A protein surface that mixes charged and oily groups poses a double problem: a binder must cover the nonpolar side chains while giving any polar group it buries a substitute for water. The target here, a response regulator domain-containing protein from Hyphomicrobiales, offers such a surface, mostly on helices. The binder is an antibody Fv. Every structure and binding effect described is a computed prediction, and none of these antibodies has been made or assayed.

Target sequence: MERPRINGASRTEISPDLSSRERECILWVARGKSSWDIGHILGISDNTVNFHIKNAMRKLEVSSRTVAAVKALNSGIIEL

Starting Fv: VH: EVQLVQSGAEVKKPGSSVKVSCKASGYTFTDYNMHWVRQAPGQSLEWIGYIKPKTGKTDYNQKFKNRATLTVDNPTNTAYMELSSLRSEDTAFYYCVNLYLMTYYWGQGTLVTVSS VL: DIQLTQSPSTLSASVGDRVTITCRASESLRKSHSAGLTWFQQKPGKAPKLLMYALDYPGSGVPSRFSGSGSGTEFTLTISSLQPDDFATYYCQQNDGGVWSFGQGTKVEVK

Folding the sequences together gives this model.
Amino acid sequence: MERPRINGASRTEISPDLSSRERECILWVARGKSSWDIGHILGISDNTVNFHIKNAMRKLEVSSRTVAAVKALNSGIIEL
Amino acid sequence: EVQLVQSGAEVKKPGSSVKVSCKASGYTFTDYNMHWVRQAPGQSLEWIGYIKPKTGKTDYNQKFKNRATLTVDNPTNTAYMELSSLRSEDTAFYYCVNLYLMTYYWGQGTLVTVSS
Amino acid sequence: DIQLTQSPSTLSASVGDRVTITCRASESLRKSHSAGLTWFQQKPGKAPKLLMYALDYPGSGVPSRFSGSGSGTEFTLTISSLQPDDFATYYCQQNDGGVWSFGQGTKVEVK
Repeated sequence: MERPRINGASRTEISPDLSSRERECILWVARGKSSWDIGHILGISDNTVNFHIKNAMRKLEVSSRTVAAVKALNSGIIEL
Repeated sequence: EVQLVQSGAEVKKPGSSVKVSCKASGYTFTDYNMHWVRQAPGQSLEWIGYIKPKTGKTDYNQKFKNRATLTVDNPTNTAYMELSSLRSEDTAFYYCVNLYLMTYYWGQGTLVTVSS
Repeated sequence: DIQLTQSPSTLSASVGDRVTITCRASESLRKSHSAGLTWFQQKPGKAPKLLMYALDYPGSGVPSRFSGSGSGTEFTLTISSLQPDDFATYYCQQNDGGVWSFGQGTKVEVK
């Protein structure tokens, strides 16, 4: 069964809905920071950072934090 | 847009307590620490402590640990800083401060004046 | 708690000068890079404004003449060519997993 294309629907490209924390953590991953570094920058534990990165990876449908950062940059979710 | 709106100025006598409120908007309140900082007129910035709204967990500058109490009311997105056993040295501007999306957002400041 | 000591406390300078402000920590920060080291600029009657964060990243709209560096216990803020808008007080701040420390400030004033 074929899905019709949505007529006149080009409001924006669809992107995953990352939370503010997920965007912050992924931005610092893209900048080459460890979870420990990110925790010190954001004032949260590295376990909390890892939680947000894993959630971002799930939403972006990727299996590594490096690929998550690349995909987020390419989608315009984050900017350097 | 992130806004931190604090309660108004207070005049207090030595030995009393003050409770300053900070109502937050424009972000998910429970996901971010709320910090409190003070600055006596013409003096340096002093960190008082933070609270994690989700858990209620706090950490304090040792200088204030026995006199400062940080709390939150999550349904109203409001943080509170209470300082007890006030002295004249506690006369300062008190700020709530949040680090959100790589930016520090400061409340407008609350002047607490402690005098006889 | 980590104590931060800035030097000098007051610095007199002219427009166009290269200005360096030092922040010294009472104990070593993480050696790979000082992930929580931050600089604020404050003008009289205003709340501090973010200048540099994560050691060497500029805040939004911060001119390129501002740079941060350092490691271990010594950190610097450099203004490569002082402008009239740069006469202010500068504070270093350490964010150590949510525990904050502030330096006592460095006032940069007209010579």

Binder residues carry the prefix HC (heavy chain) or LC (light chain), and unprefixed residues belong to the target. Numbering runs sequentially along each chain. Each variant is built from and compared with the reference, the best design so far, which is initially the starting Fv.

The first variant combines HC L99R and LC R30S. HC L99, in CDR-H3, grazes I41 and L42, while LC R30, in CDR-L1, rests against W36. The pair is disfavored by the calculation. No reliable pose emerges, so any explanation is tentative: a charge beside two aliphatic side chains may be costly, as may uncovering W36.

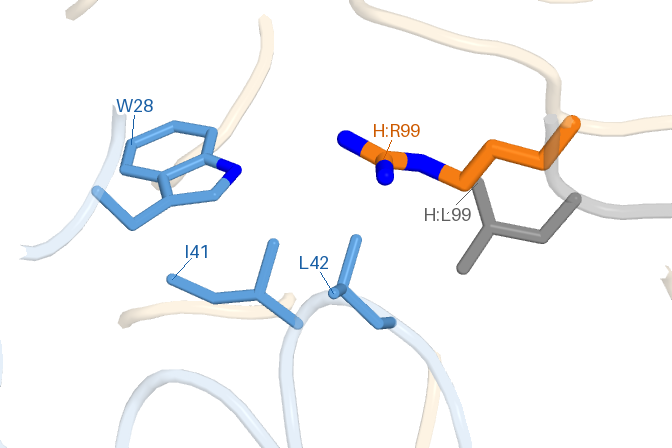
HC L99R near W28, I41 and L42, with the old side chain gray, the new one orange and target residues blue. Each close-up shows one of several predicted models, with close polar atoms joined by dashes; the text follows the consensus of the predictions, so the two can differ.

The next variant carries LC S32P and LC Y53G. The CDR-L1 serine only brushes D37, whereas the framework tyrosine lies against W28 and hydrogen-bonds to R31. Predicted affinity falls, and the binding geometry is uncertain. Removing the aromatic ring is a plausible cause, but proline could also distort its loop.

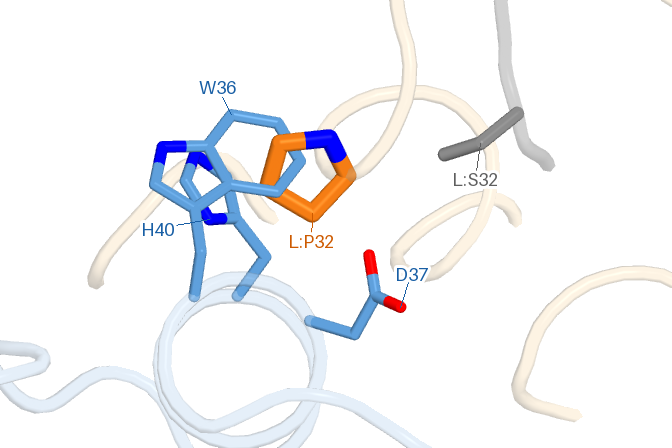
LC S32P, with the variant laid onto the earlier pose, near W36, D37 and H40.

HC L101I is then paired with LC R30F. HC L101, in CDR-H3, contacts S20 and E24 and hydrogen-bonds to E24 through its backbone; LC R30 meets W36. The calculation disfavors this variant. Without a dependable model of the complex, neither edit can be singled out.

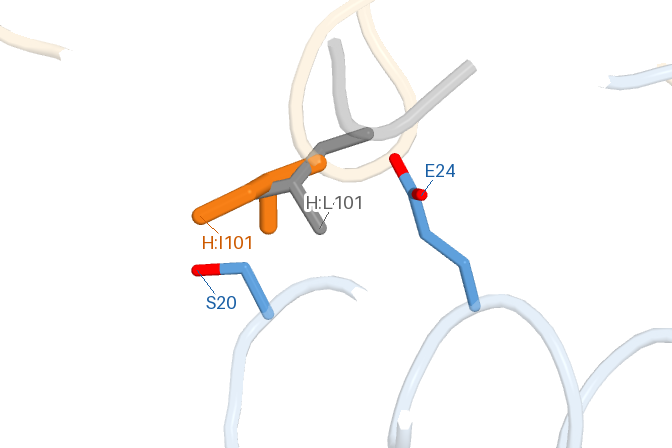
HC L101I beside S20 and E24.

Another variant joins LC A35M to LC G97P. The CDR-L1 alanine touches D37 and I41, and the CDR-L3 glycine skims G39, H40 and G43. Predicted affinity rises, and both edits enter the reference. LC M35 keeps the alanine's partners and reaches K33, while LC P97 settles against H40. Elsewhere, LC H33 gains contact with H40, and LC G98 forms a backbone-to-backbone hydrogen bond with G43. Hydrogen bonds are lost from HC N33 to G43, LC Y53 to R31 and LC N95 to I41. Broader packing probably outweighs these losses, though the credit cannot be divided between the edits.

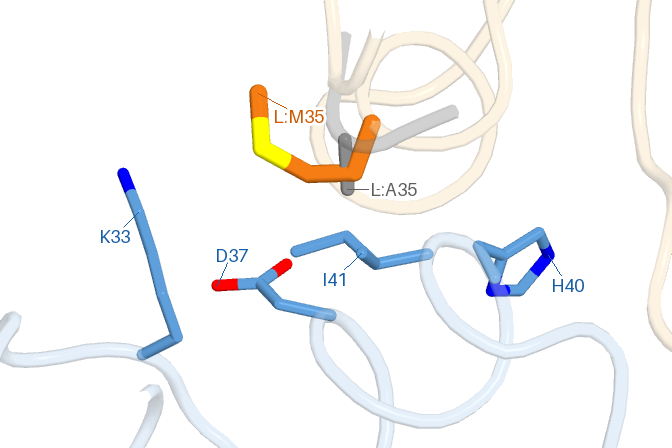
LC A35M among K33, D37, H40 and I41.

In CDR-H3, HC L99I and HC M102F come together. The leucine now leans on L42, and the methionine contacts E24, L27 and W28. Predicted affinity falls sharply, with no trustworthy pose. Branching closer to the backbone, or a rigid ring replacing a flexible chain, may spoil the fit even though both residues remain hydrophobic.

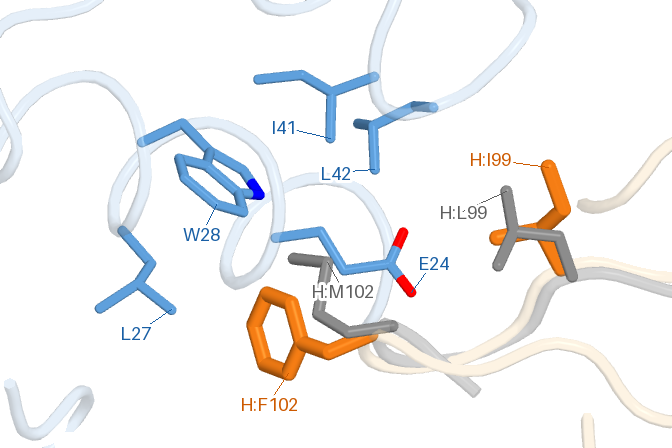
HC M102F and HC L99I with E24, L27, W28, I41 and L42.

LC Y57F removes the hydroxyl from a CDR-L2 ring that lies against W28 and R31. Predicted affinity is essentially unchanged, and the reference keeps tyrosine. Phenylalanine makes the same contacts, and LC P97 additionally touches I44. The hydroxyl appears to contribute little.

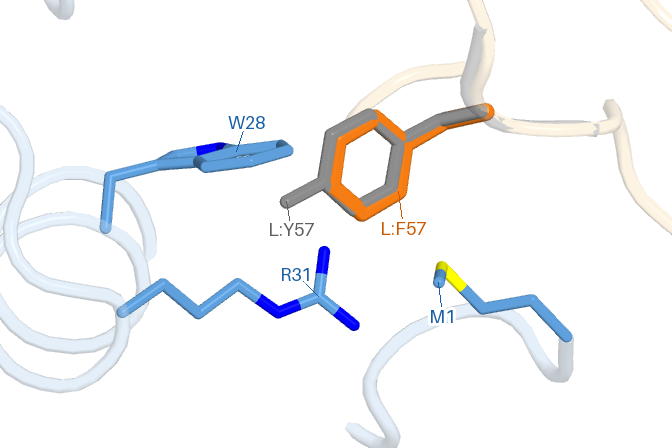
LC Y57F, with the old binder laid onto the new pose, near W28 and R31.

HC K52D, in CDR-H2, and LC P58L, in CDR-L2, replace residues that have no persistent contact with the target. The variant is favored by the calculation and becomes the reference. Neither new residue makes steady contact either, so the contacts do not explain the gain. Altered overall charge or loop behavior is a possibility.

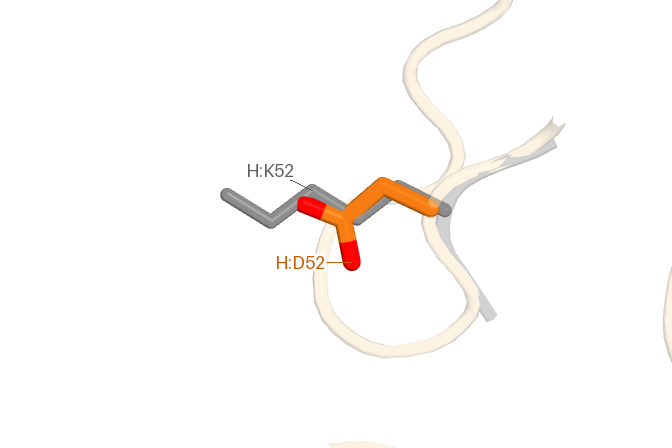
HC K52D, with no target residue near enough to be drawn.

HC Y32L changes a CDR-H1 tyrosine that sits against S20, R21 and E24, hydrogen-bonding to E24 and to the backbone of R21. The calculation strongly disfavors it and cannot place the antibody with confidence. Leucine has neither the flat ring nor the hydroxyl, which suggests that this polar patch needs more than hydrophobic bulk.

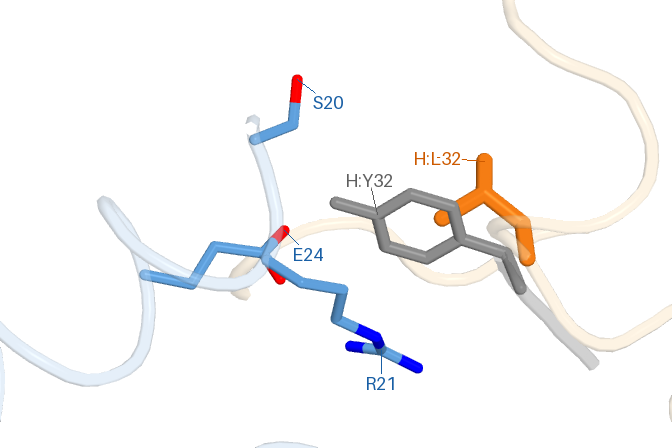
HC Y32L, with the variant laid onto the earlier pose, beside S20, R21 and E24.

HC L101I now appears alone, at a leucine that touches E24 and bonds to it through the backbone. Predicted affinity falls. Isoleucine preserves both interactions, leaving the loss unexplained by contacts; its β-branched shape may suit the loop less well.

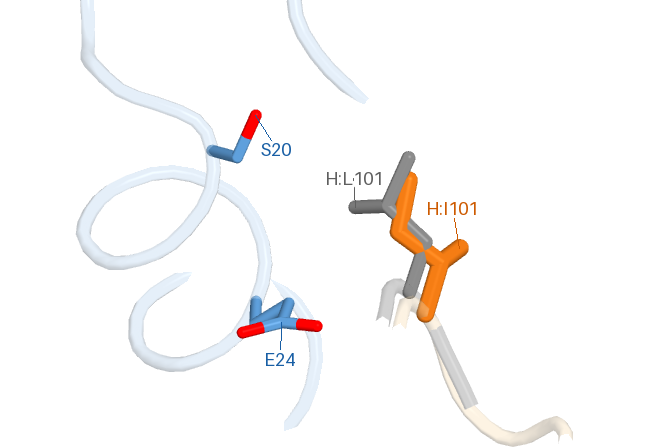
HC L101I next to S20 and E24.

HC L99P alters the leucine that leans on L42. This edit is heavily disfavored by the calculation. Proline loses L42 and only grazes E24, and HC M102 loses its contact with W28. The constrained backbone probably reshapes CDR-H3. All three variants at this position are consistent with a preference for leucine's shape, although only this one isolates the edit.

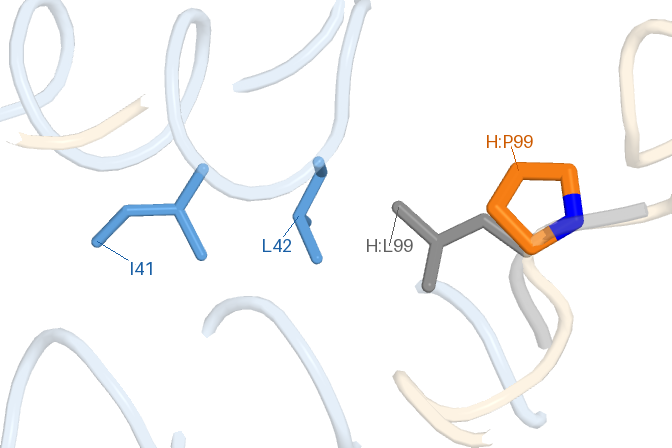
HC L99P near I41 and L42.

LC P97R replaces the proline resting on H40. Predicted affinity rises, and arginine is carried forward. It spans W36, G39, H40 and I44, while LC H33 gains packing and a hydrogen bond with D37, and LC D96 hydrogen-bonds to H40. No salt bridge appears for the arginine, so the benefit likely comes from its reach and from the added contacts of its neighbors.

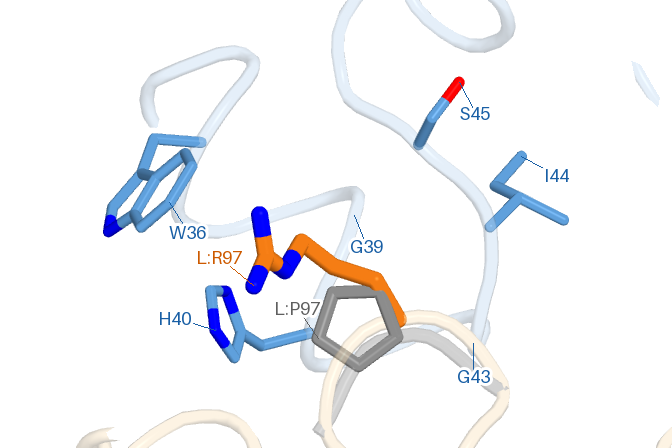
LC P97R with W36, G39, H40 and I44.

HC D31F and HC Y32H change adjacent residues of CDR-H1. The aspartate bonds to R21 through its backbone, and the tyrosine engages S20, R21 and E24. A large fall in predicted affinity follows. HC F31 retains the backbone bond. HC H32 bonds to S20 and touches R21, but lacks the tyrosine's hydrogen bonds to R21 and E24; HC Y100 also loses its bond to S20. Together with HC Y32L, this points toward loss of the tyrosine, though the other edit may contribute.

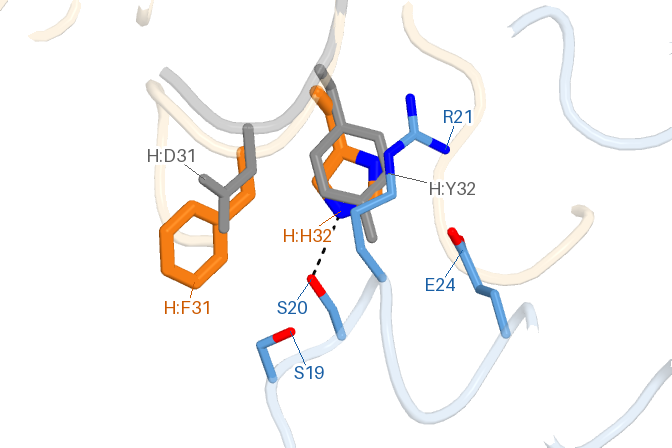
HC Y32H and HC D31F beside S19, S20, R21 and E24.

LC M35G is next combined with LC R97L. The methionine covers K33, D37 and I41, and the arginine contacts W36, G39, H40 and I44. The calculation strongly disfavors the pair. Glycine scarcely reaches I41, and leucine keeps only G39 and H40. LC H33 lets go of D37. New contacts from LC R30 to W36 and LC A54 to W28 apparently cannot make up for the reduced coverage.

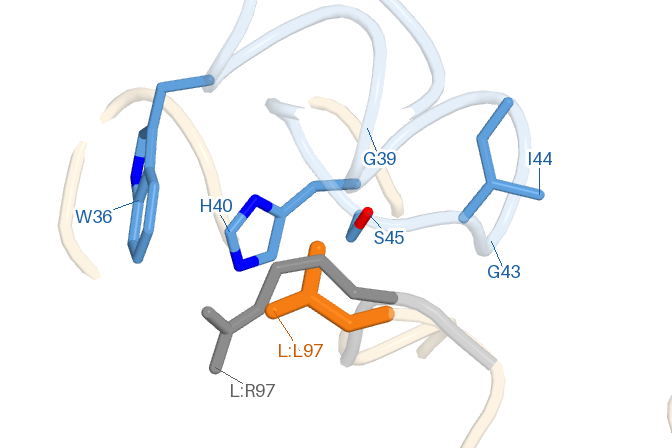
LC R97L with W36, G39, H40 and I44.

The same two residues, with the same partners, undergo LC M35L and LC R97G. Predicted affinity falls steeply. Leucine retains the methionine's contacts, but glycine merely brushes G43 and I44. Smaller shifts spread across the interface: LC S32 replaces LC H33 against W36, HC M102 gains L42, HC Y32 trades packing on S20 for a hydrogen bond, and HC Y100 loses its bond there. Removal of the arginine is the likelier cause, although these paired edits do not prove it.

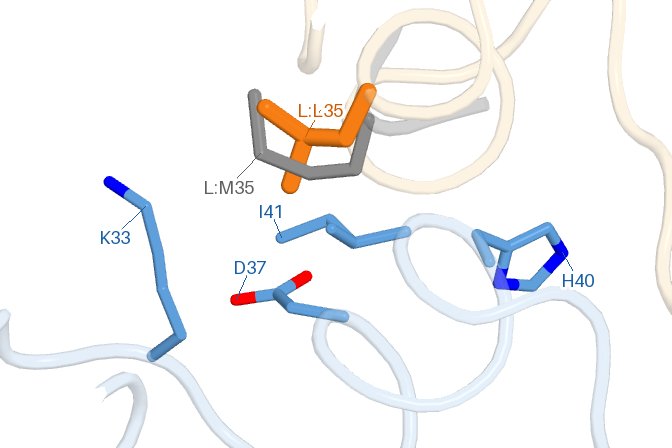
LC M35L among K33, D37, H40 and I41.

LC G36N adds a side chain to a CDR-L1 glycine in marginal contact with H40. The edit is disfavored by the calculation by a wide margin, and no convincing pose results. There may be no room for asparagine, or the loop may need glycine's unusual backbone freedom.

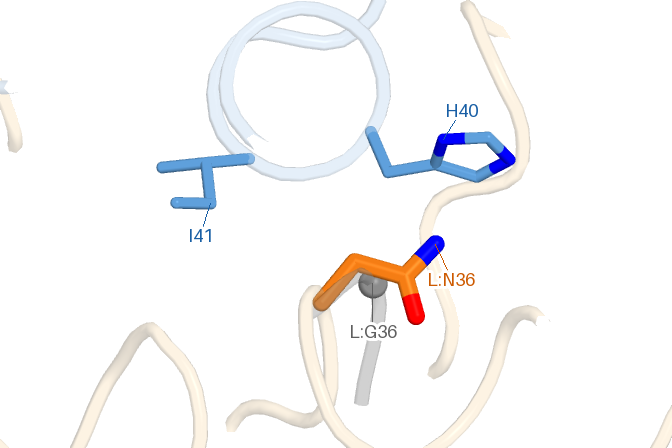
LC G36N near H40 and I41.

HC L101I is also combined with LC G98M. The leucine contacts E24 and bonds to it through the backbone, and the glycine's backbone bonds to that of G43. Here predicted affinity falls a long way. Isoleucine again keeps its contacts. Methionine lies against I44 and S45, but the G43 bond is gone. LC R97 gains a salt bridge to D46 and LC N95 a bond to the H40 backbone, while HC Y32 loses its bond to R21 and HC Y100 leaves S20. Added bulk may shift the antibody, though HC L101I is already unfavorable alone.

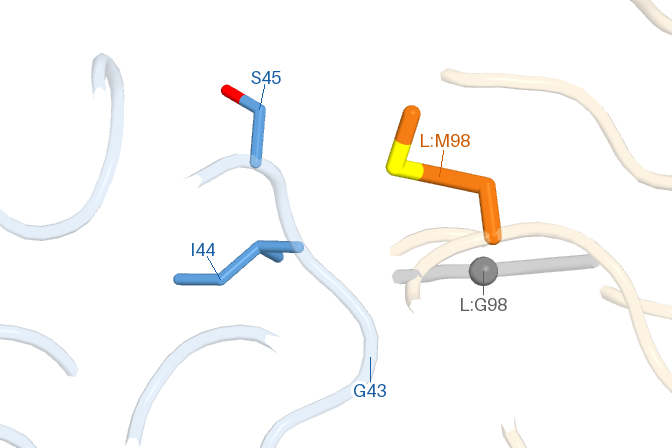
LC G98M beside G43, I44 and S45.

The best design overall is the reference established by LC P97R. Relative to the start it carries HC K52D, LC A35M, LC P58L and LC G97R. The calculation favors it greatly over the starting Fv and models its interface with confidence.

Final Fv: VH: EVQLVQSGAEVKKPGSSVKVSCKASGYTFTDYNMHWVRQAPGQSLEWIGYIDPKTGKTDYNQKFKNRATLTVDNPTNTAYMELSSLRSEDTAFYYCVNLYLMTYYWGQGTLVTVSS VL: DIQLTQSPSTLSASVGDRVTITCRASESLRKSHSMGLTWFQQKPGKAPKLLMYALDYLGSGVPSRFSGSGSGTEFTLTISSLQPDDFATYYCQQNDRGVWSFGQGTKVEVK

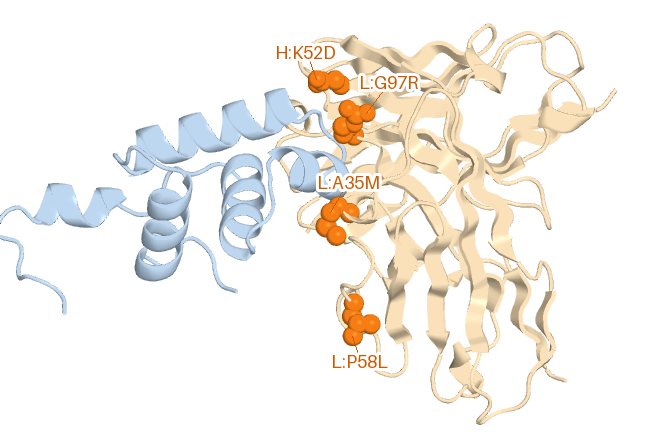
The whole final complex, with the target pale blue, the binder pale orange and side chains that differ from the start as orange spheres.

The predictions favor a binder that serves three neighboring patches. At the polar patch of S20, R21 and E24, they favor tyrosine at HC 32, supported by a hydrogen bond from HC Y100 and backbone bonds from HC D31 and HC L101. Over W28, I41 and L42, they favor fitted nonpolar packing from HC L99, HC M102, LC Y53, LC A54 and an aromatic ring at LC 57, where the hydroxyl seems optional. From K33 to I44, they favor long, flexible side chains, methionine at LC 35 and arginine at LC 97, with hydrogen bonds from LC H33, LC D96 and the LC G98 backbone. HC D52 and LC L58 are favored as a pair, without steady target contact.

The same predictions argue against replacing HC Y32, putting proline at HC 99 or isoleucine at HC 101, and adding an asparagine side chain at LC 36. Less directly, because the evidence comes from paired edits, they also discourage shortening LC R97, removing the LC Y53 ring, introducing a ring at HC 102 and enlarging LC G98.